# Notebook: antibody variants against a DUF7793 domain-containing protein

Target, a DUF7793 domain-containing protein from Cryomorphaceae: MTEKKLDLGNCTLEALEWDVVELHINPEQILQPDDVRKIFDEIHKKFPKGKTLMVTAGDKATLSPEARELASSEDITHQILADAIVTEHYSHQMSSNFFVRYNQPYRPTKLFKTIEEAKDWLKSYAAE

Starting antibody, heavy and light variable chains, each numbered sequentially from its first residue: VH: EVQLVESGGGLVQPGGSLRLSCAASGFTFSNFEMTWVRQAPGKGLEWVSVIWLAGDTDYADSVKGRFTISRHNSKNTLFLQMNSLRAEDTAVYYCARLRAGTEMDVWGQGTTVTVSS VL: DIQMTQSPSSLSASVGDRVTITCRASQSISRILNWYQQKPGKAPKLLIFAANLLHTGAPSRFSGSGSGTDFTLTISSLQPEDFATYYCQQRDSDSPWTFGQGTKLEIK

The predicted pose of the binder on its target:
């Protein structure tokens, strides 16, 4: 269908192949709970076919503890079947926080070194 | 137990105003998009308005500029301010909880608004 | 906007019958298609979401199918408590929530 990329200022959302949505968090950003709410509002509004999330981040990007708790919530993330977190660049704090939170039993969450590996894994969740 | 309870309906003259409330319980209210849906007597369901997680709002064309949806997360309450009411606004008004902005998985019992001279 | 047309507008059937209700979109939509049951004087209840997924607590005799423009709700063996009006509802990307006009099911 139509490709979509949305710039929220501190991050971007982009529709990719296989019903993947990429969330890219800009460098040095510290996302708060209201940022998470906005991100998922936009996913629900404009990417309703999105089935999986691929998270990439610039250096030193992170979420506050409250934002991480919200982002791991089944209530808000219900649409998303699986997450792939790409740790291609050093972002020590960001990667640790995502890994710990997304190892919870709500949905499959895996870390990858490259975008290609992440996309290959997420492809299996496309149902068509 | 997840519940939504509407209140504030009543009889009002054309051009008048009413404020509907929807009290939520049994779930984390701030984690859900919320919506209003109405049903005119003997008619089908019509979507009215939505409030998104971060507070953005959208409206059906038939109510834009006249109705305002809002929420008070710390009090678990959704509102619909209805101004410049018309006879065609006569309906039962339901509040409903949305999942991922799509399905309405919990509904209130409805509150009746009658607009007549 | 996307128009949703249900067929039939009403029907009568006997307990035990298999009943099928259709919903047609004016243009192709995703599988973001939901079905609701409304009994007289009551609020609607969600039955089916995402075209074919049964909502928690809905009886297993209800099922949904379809894609593109044509969707169906099926009751495999009609029960007396299934007397109700049924609505389909879509929400595709960048479209408002829209409902079909409803199908009234009466039990003989």
């Amino acid at each position: 269908m139509t490709e979509k990329k949305l710039d929220l200022g501190n991050c971007t959302l982009e529709a990719l192949e296989w019903d993947v949505v990429e969330l890219h968090i800009n460098p040095e950003q510290i996302l708060q709970p209201d940022d998470v709410r906005k991100i998922f509002d936009e996913i629900h509004k404009k990417f309703p076919k999105g089935k999986t999330l691929m998270v990439t981040a610039g250096d030193k990007a992170t979420l506050s503890p409250e934002a991480r708790e919200l982002a791991s919530s089944e209530d808000i993330t219900h649409q998303i079947l699986a997450d792939a977190i790409v740790t291609e660049h050093y972002s020590h704090q960001m990667s640790s926080n995502f890994f710990v939170r997304y190892n919870q039993p709500y949905r499959p969450t895996k870390l990858f070194k490259t975008i290609e590996e992440a996309k290959d894994w997420l492809k299996s969740y496309a149902a068509e | 137990e997840v519940q939504l309870v509407e209140s504030g309906g009543g009889l009002v003259q054309p051009g008048g105003s009413l404020r509907l409330s929807c009290a939520a319980s049994g779930f984390t209210f701030s984690n859900f998009e919320m919506t209003w849906v109405r049903q005119a007597p003997g008619k089908g369901l019509e979507w009215v308005s939505v409030i998104w997680l971060a507070g953005d709002t959208d409206y059906a064309d038939s109510v834009k500029g006249r109705f305002t949806i809002s929420r008070h997360n710390s009090k678990n309450t959704l509102f619909l301010q209805m101004n410049s009411l018309r006879a065609e606004d006569t309906a039962v008004y339901y509040c409903a909880r949305l999942r991922a902005g799509t399905e309405m998985d919990v509904w209130g019992q409805g509150t009746t608004v009658t607009v007549s001279s | 906007d996307i128009q949703m047309t249900q067929s039939p507008s009403s029907l009568s059937a006997s307990v035990g019958d298999r009943v099928t209700i259709t919903c047609r979109a004016s243009q192709s939509i995703s599988r973001i298609l939901n079905w609701y049951q409304q009994k007289p004087g009551k609020a609607p209840k969600l039955l089916i979401f995402a075209a074919n997924l049964l909502h928690t607590g809905a009886p297993s005799r209800f099922s949904g199918s379809g894609s593109g423009t044509d969707f169906t709700l099926t009751i495999s063996s009609l029960q007396p408590e299934d007397f109700a009006t049924y609505y389909c509802q879509q929400r595709d990307s960048d479209s408002p929530w829209t409902f079909g006009q409803g199908t009234k099911l009466e039990i003989k």

None of these antibodies was made or tested; every structure, contact and binding effect described here is a computed prediction.

## 1. Heavy-chain Gly55Phe

The first variant replaced Gly55, in CDR-H2 of the heavy chain, with phenylalanine. Its predicted affinity was far lower than that of the parent, here the starting antibody. Gly55 had only grazed the target's Asp41, so little direct contact was at stake. With phenylalanine there, the model no longer gave a dependable placement of the antibody. A likely reason is size: glycine has no side chain, and a large aromatic ring may not be tolerated in this part of the loop. The parent was kept.

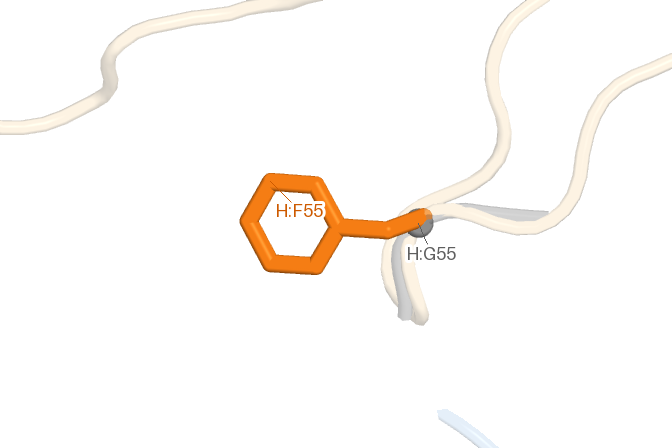
Heavy-chain Gly55Phe laid onto the parent's pose, old side chain gray and new one orange; target residues would be blue, but none lies close enough to be drawn. The close-ups each come from a single predicted structure, whose polar contacts are dashed; only those that persist from model to model count as bonds in the text.

## 2. Light-chain Arg91Pro

Arg91 lies in CDR-L3 of the light chain, and this variant made it proline. Predicted affinity fell far below the parent's. The arginine side chain had hydrogen-bonded to the backbone of the target's His44 and Lys45 and had also lain against Lys45. Proline's side chain can form no hydrogen bonds, which probably cost the interface those links. The variant's binding position could not be predicted with confidence, so no new contacts can be described. The parent stayed in place.

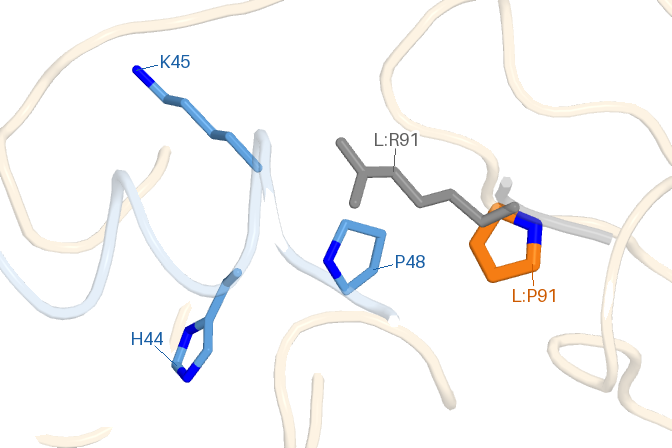
Light-chain Arg91Pro laid onto the parent's pose, with the target's His44, Lys45 and Pro48.

## 3. Light-chain Ile32Trp

Here the replacement was tryptophan for Ile32, in CDR-L1 of the light chain. The result was a far lower predicted affinity than the parent's. Isoleucine had rested against the target's Pro48, one nonpolar side chain against another. Tryptophan is nonpolar too, but much larger, and its extra bulk may be what this spot could not take. The prediction settled on no reliable pose, so that remains an inference. The parent was unchanged.

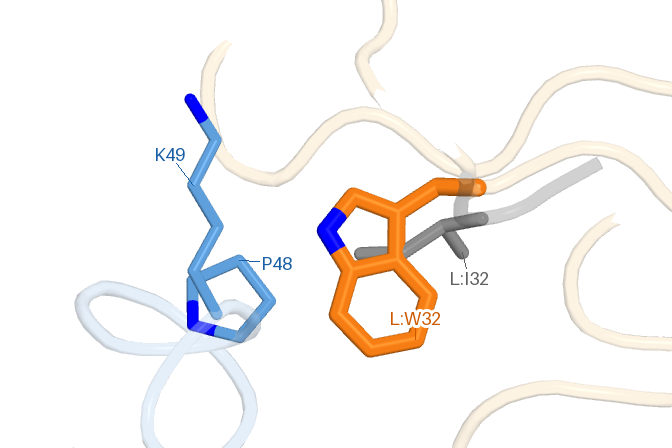
Light-chain Ile32Trp laid onto the parent's pose, with the target's Pro48 and Lys49.

## 4. Heavy-chain Arg99Tyr

Arg99, in CDR-H3 of the heavy chain, became tyrosine. Compared with the parent, the variant had far lower predicted affinity. Arginine had both hydrogen-bonded to the target's His78 and made side-chain contact with it. Tyrosine is also polar and can form hydrogen bonds, but it lacks arginine's positive charge, and that loss may have mattered. Without a trustworthy pose for the variant, the contacts could not settle the question. The parent was retained.

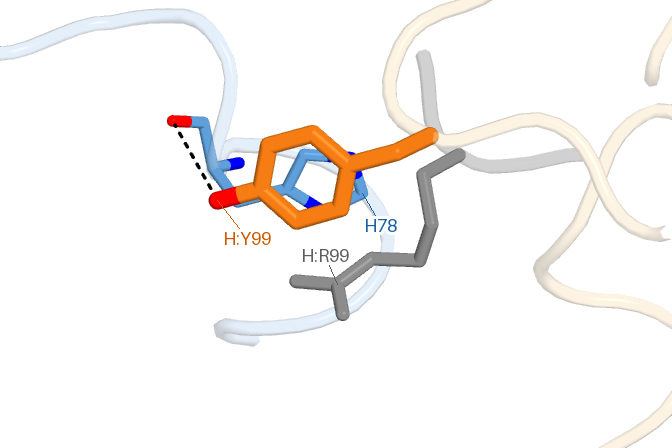
Heavy-chain Arg99Tyr, with the target's His78.

## 5. Heavy-chain Ala54Thr/Arg99Asn and light-chain Ile32Arg

This variant combined three replacements: Ala54Thr in CDR-H2 and Arg99Asn in CDR-H3 of the heavy chain, and Ile32Arg in CDR-L1 of the light chain. Together they gave far lower predicted affinity than the parent. Ala54 had touched the target's Arg37 and Lys38, while its backbone hydrogen-bonded to Asp41. Arg99 had engaged His78, and light-chain Ile32 had covered Pro48. No dependable arrangement emerged for the new side chains. Arg32 put a charge where a nonpolar residue had met proline, a plausible handicap, but the three effects cannot be separated. None was carried forward.

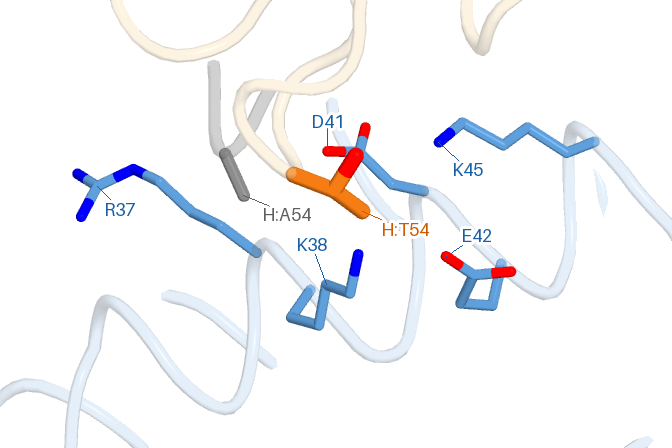
Heavy-chain Ala54Thr, from the triple variant, laid onto the parent's pose, with the target's Arg37, Lys38, Asp41, Glu42 and Lys45.

## 6. Heavy-chain Glu33Ile

Glu33, in CDR-H1 of the heavy chain, was replaced with isoleucine. Predicted affinity was far higher than the parent's. The glutamate had hydrogen-bonded to the target's His44, but it also sat close to Asp41, which carries the same negative charge. Isoleucine gave up the hydrogen bond and instead made nonpolar contact with His44. Relief from the repulsion near Asp41 probably outweighed the lost bond. Ile33 was carried forward, and this variant became the parent.

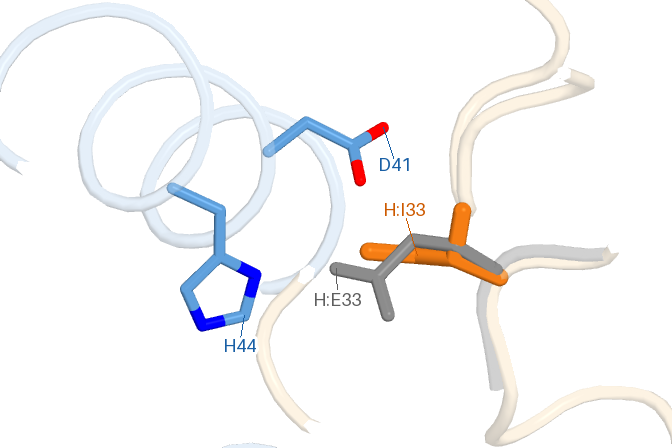
Heavy-chain Glu33Ile, with the target's Asp41 and His44.

## 7. Heavy-chain Leu53Lys and light-chain Arg91His/Asp94Glu

Three replacements were made on the new parent: Leu53Lys in CDR-H2 of the heavy chain, with Arg91His and Asp94Glu in CDR-L3 of the light chain. Predicted affinity dropped far below the parent's. Leu53 had nestled among the target's Arg37, Asp41 and Ile76, with a backbone hydrogen bond to Asp41. Light-chain Arg91 had bonded to the backbone of Lys45, and Asp94 had touched Met1. The model offered no firm pose for the variant. Lysine at position 53 would bring positive charge near Arg37, a possible source of repulsion, but the combination does not show which replacement did the harm. The parent remained the Ile33 variant.

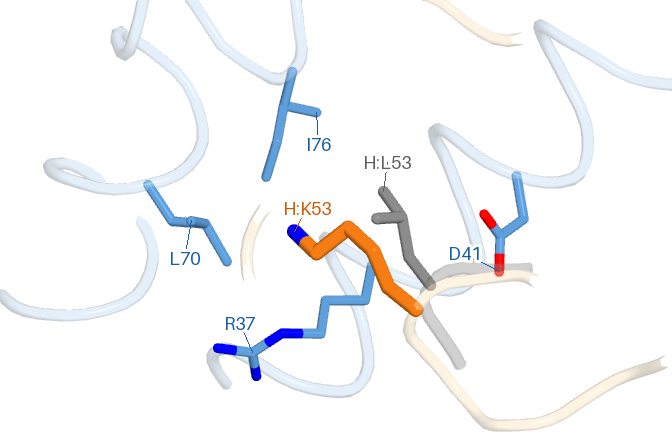
Heavy-chain Leu53Lys, from the triple variant, laid onto the parent's pose, with the target's Arg37, Asp41, Leu70 and Ile76.

## 8. Heavy-chain Arg99Lys and light-chain Leu53Lys/Asp92Tyr

This variant joined Arg99Lys in CDR-H3 of the heavy chain to Leu53Lys in CDR-L2 and Asp92Tyr in CDR-L3 of the light chain. Its predicted affinity was clearly higher than the parent's. Lys99 preserved what Arg99 had been doing: a salt bridge with the target's Glu74 and contact with His78. Light-chain Leu53 had made no steady contact, and Lys53 added only a slight touch on Leu81. Asp92 had just brushed Pro48, whereas Tyr92 lay against both Pro48 and Lys49.

Elsewhere, heavy-chain Ala100 gained contact with Thr77 and His78, plus a backbone-to-backbone hydrogen bond with His78. Some contacts were lost: heavy-chain Asn31 with Asp75, Leu53 with Ile76, and Ala54 with Arg37. Tyrosine's larger aromatic surface may have helped, but the gain belongs to the set as a whole. All three replacements joined Ile33 in the new parent.

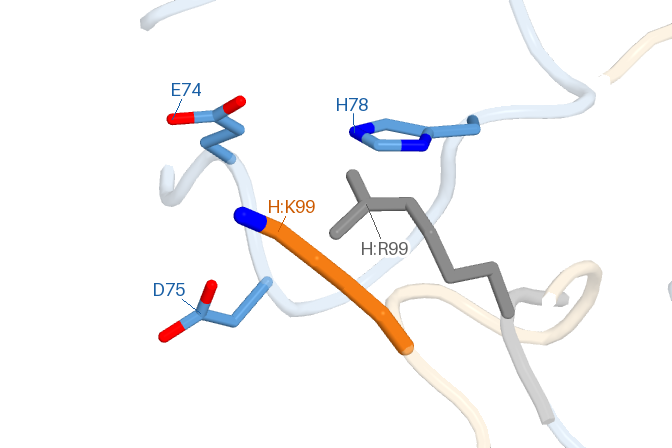
Heavy-chain Arg99Lys, from the triple variant, with the target's Glu74, Asp75 and His78.

## 9. Heavy-chain Leu53Ile/Thr102Ile and light-chain Ile32Arg

The next variant carried Leu53Ile in CDR-H2 and Thr102Ile in CDR-H3 of the heavy chain, along with Ile32Arg in CDR-L1 of the light chain. It had far lower predicted affinity than the parent. Heavy-chain Leu53 had contacted the target's Arg37 and Asp41 and held its backbone hydrogen bond to Asp41. Thr102 had only skimmed His78 and Gln79, while light-chain Ile32 had again rested on Pro48. The variant's pose was too uncertain to read. Arginine's charge may again have suited Pro48 poorly, though the two heavy-chain replacements could equally have contributed. The parent was kept.

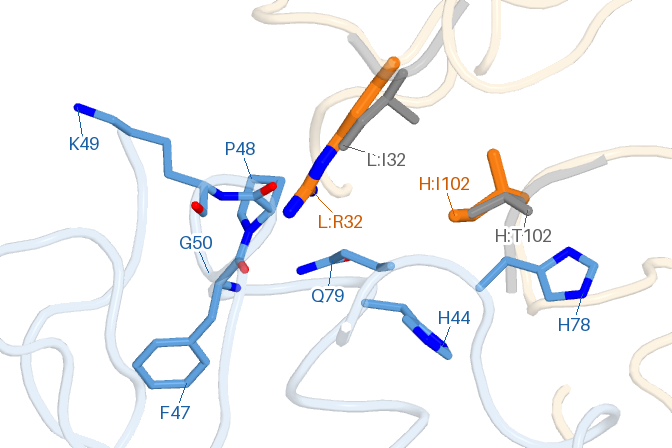
Light-chain Ile32Arg and heavy-chain Thr102Ile, from the triple variant, laid onto the parent's pose, with the target's His44, Phe47, Pro48, Lys49, Gly50, His78 and Gln79.

## 10. Heavy-chain Trp52Asn

Trp52, in CDR-H2 of the heavy chain, was exchanged for asparagine. The predicted affinity of this variant was far lower than the parent's. Tryptophan had lain across the target's Asp41 and Lys45. In the variant the antibody shifted to a different predicted pose, where the Asn52 side chain hydrogen-bonded to the backbone of Arg101 and also touched Arg101 and Tyr102. Asparagine is small and polar, so losing tryptophan's broad aromatic surface probably weakened the original binding mode. The parent did not change.

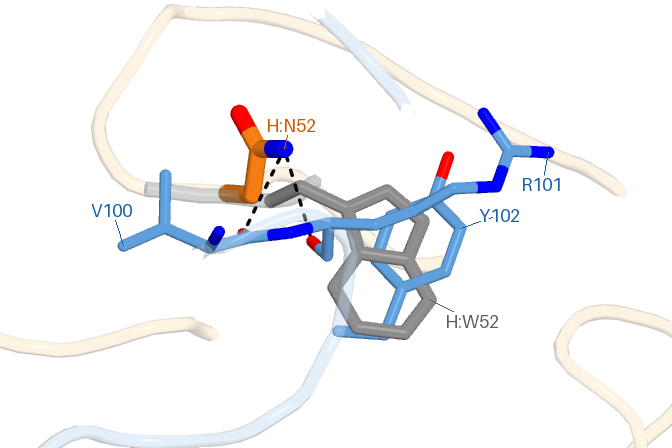
Heavy-chain Trp52Asn, with the old antibody laid onto the new pose and the target's Val100, Arg101 and Tyr102.

## 11. Heavy-chain Trp52Tyr and light-chain Lys53Met/Arg91Tyr

Trp52Tyr in CDR-H2 of the heavy chain was combined with Lys53Met in CDR-L2 and Arg91Tyr in CDR-L3 of the light chain. Predicted affinity again came out far below the parent's. Tyr52 kept Trp52's contacts with the target's Asp41 and Lys45. On the light chain, Lys53 lost its faint touch on Leu81, and Arg91, by now only lightly touching His44 and Lys45, gave way to a tyrosine with no lasting contact. These small losses do not account for so large a drop, and no single replacement can be blamed. The parent was retained.

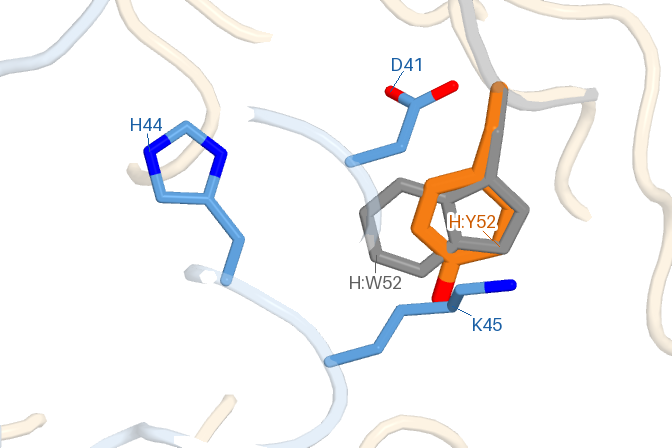
Heavy-chain Trp52Tyr, from the triple variant, with the target's Asp41, His44 and Lys45.

## 12. Heavy-chain Trp52Gly/Glu103Phe and light-chain Tyr92Arg

This variant paired Trp52Gly in CDR-H2 and Glu103Phe in CDR-H3 of the heavy chain with Tyr92Arg in CDR-L3 of the light chain. It was predicted to bind with far lower affinity than the parent. Trp52 had covered the target's Asp41 and Lys45, Glu103 had hydrogen-bonded to His78, and light-chain Tyr92 had rested on Pro48 and Lys49. No convincing pose replaced that arrangement. Arg92 would set a positive charge beside Lys49, which may be unfavorable, but the shared outcome cannot be divided among the three. The parent stood.

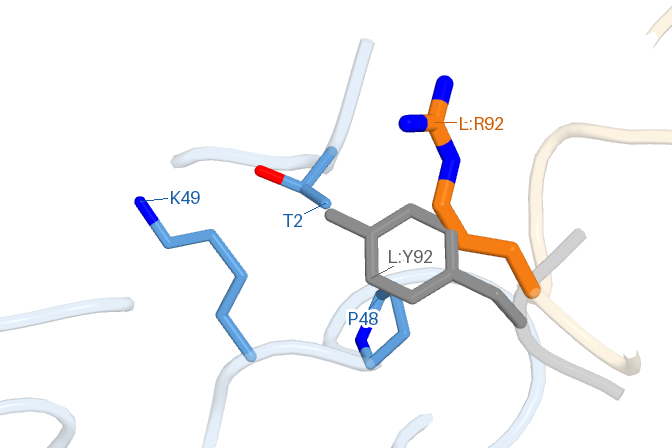
Light-chain Tyr92Arg, from the triple variant, laid onto the parent's pose, with the target's Thr2, Pro48 and Lys49.

## 13. Heavy-chain Asn31Glu/Trp52Asn/Lys99Gln

All three replacements were in the heavy chain: Asn31Glu in CDR-H1, Trp52Asn in CDR-H2 and Lys99Gln in CDR-H3. The parent's predicted affinity was far higher than this variant's. Asn31 had only lightly met the target's Arg37, Leu70 and Asp75. Trp52 had lain on Asp41 and Lys45, and Lys99 had formed a salt bridge with Glu74 while touching His78. The variant had no settled pose. Uncharged glutamine cannot form that salt bridge, a probable cost, though how much each replacement contributed is unknown. Nothing was carried forward.

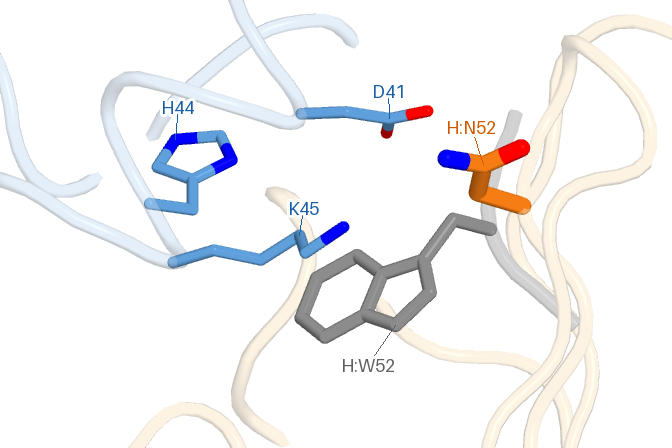
Heavy-chain Trp52Asn, from the triple variant, laid onto the parent's pose, with the target's Asp41, His44 and Lys45.

## 14. Light-chain Asp94Ser

Asp94, in CDR-L3 of the light chain, was changed to serine. Predicted affinity was about the same as the parent's. Aspartate had rested against the target's Lys45, and serine did likewise. Both are small and polar, and the negative charge does not appear to have been essential here, even beside a lysine. With no clear gain, the parent kept Asp94.

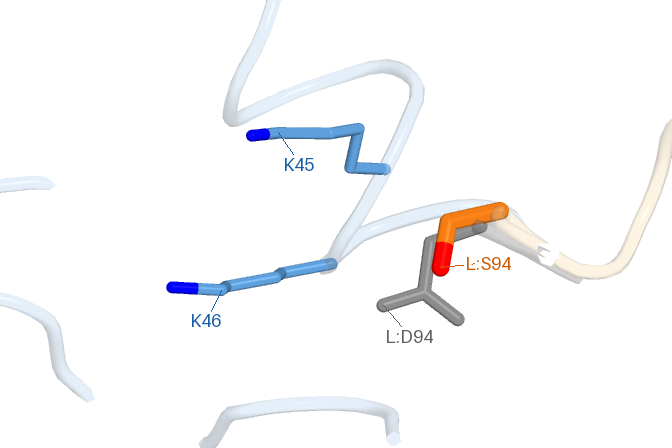
Light-chain Asp94Ser, with the target's Lys45 and Lys46.

## 15. Heavy-chain Ala100Tyr

In CDR-H3 of the heavy chain, Ala100 was replaced with tyrosine. This left predicted affinity far lower than the parent's. Ala100 had touched the target's Thr77 and His78 and made backbone-to-backbone hydrogen bonds with Asp75 and His78. Tyr100 still met Thr77 and His78, and it added contact and a hydrogen bond with Glu74. However, those backbone bonds disappeared, as did neighboring Lys99's contact with His78. The larger side chain probably disturbed a close fit that alanine had allowed. The parent was unchanged.

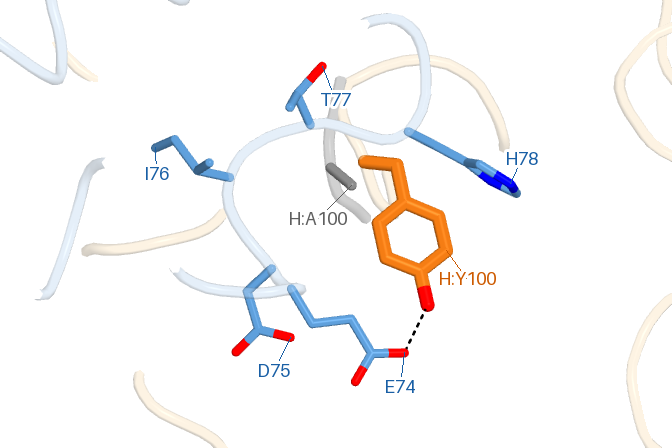
Heavy-chain Ala100Tyr, with the target's Glu74, Asp75, Ile76, Thr77 and His78.

## 16. Heavy-chain Leu53Val

Leu53, in CDR-H2 of the heavy chain, became valine. Once more, predicted affinity was far lower than the parent's. Val53 retained contact with the target's Arg37 and Asp41, and its backbone still hydrogen-bonded to Asp41. The one listed loss was elsewhere, where light-chain Phe49 no longer touched His78. Valine is slightly smaller than leucine and may fill the site less well, but the contacts do not explain a drop of this size. The parent kept Leu53.

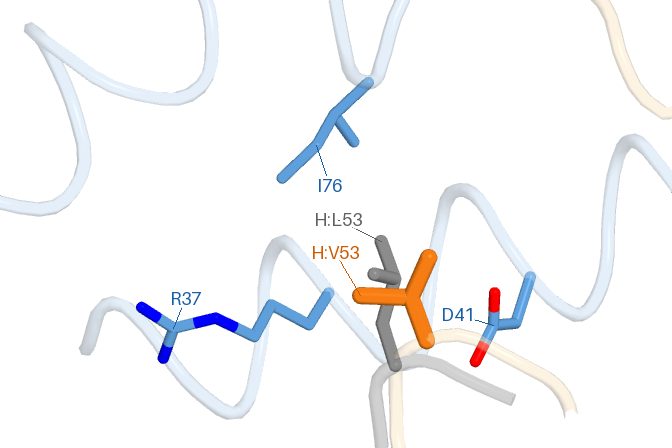
Heavy-chain Leu53Val, with the target's Arg37, Asp41 and Ile76.

## The resulting antibody

The best design was the variant from trial 8, carrying heavy-chain Glu33Ile/Arg99Lys and light-chain Leu53Lys/Asp92Tyr. Its predicted affinity was far higher than the starting antibody's, and its modelled interface was confident.

Final antibody, heavy and light variable chains: VH: EVQLVESGGGLVQPGGSLRLSCAASGFTFSNFIMTWVRQAPGKGLEWVSVIWLAGDTDYADSVKGRFTISRHNSKNTLFLQMNSLRAEDTAVYYCARLKAGTEMDVWGQGTTVTVSS VL: DIQMTQSPSSLSASVGDRVTITCRASQSISRILNWYQQKPGKAPKLLIFAANKLHTGAPSRFSGSGSGTDFTLTISSLQPEDFATYYCQQRYSDSPWTFGQGTKLEIK

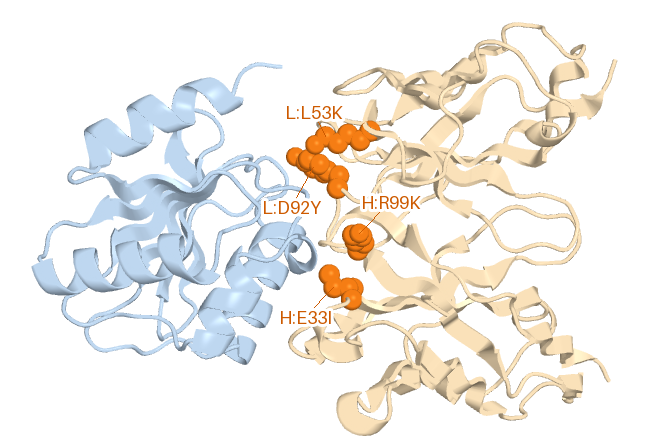
The whole final complex, target pale blue and antibody pale orange, with the side chains that differ from the start as orange spheres.

## What this target wants from a binder

The predictions favor a heavy chain that fits closely around the target's Asp41 and Lys45. At heavy-chain position 52 they favor tryptophan: asparagine alone shifted the pose, and every combination that replaced Trp52 did badly. Leucine is preferred at position 53, where even valine was costly for reasons the contacts leave open. Near Asp41, position 33 favors a nonpolar side chain over a negative one, the clearest single gain seen. Position 55 favors glycine over bulky phenylalanine.

Around Glu74 and His78, heavy-chain position 99 appears to want a positive charge. Lysine served in an improved combination, while tyrosine alone, and asparagine or glutamine in combinations, accompanied large losses. Next to it, position 100 favors small alanine, whose backbone bonds to Asp75 and His78 were lost with tyrosine.

The light chain's main task is to cover Pro48. Isoleucine is favored at position 32: tryptophan failed alone, and arginine failed in two combinations. Tyrosine at position 92 looks useful against Pro48 and Lys49, although it was never tested by itself. Arginine is the safer choice at position 91, since proline alone was harmful. Position 94 is more forgiving, accepting aspartate or serine equally well.

Overall, the predictions advise against negative charge near Asp41, added bulk at tight positions, and loss of the positive charge facing Glu74. Keeping a familiar contact is not enough by itself, as heavy-chain Leu53Val showed.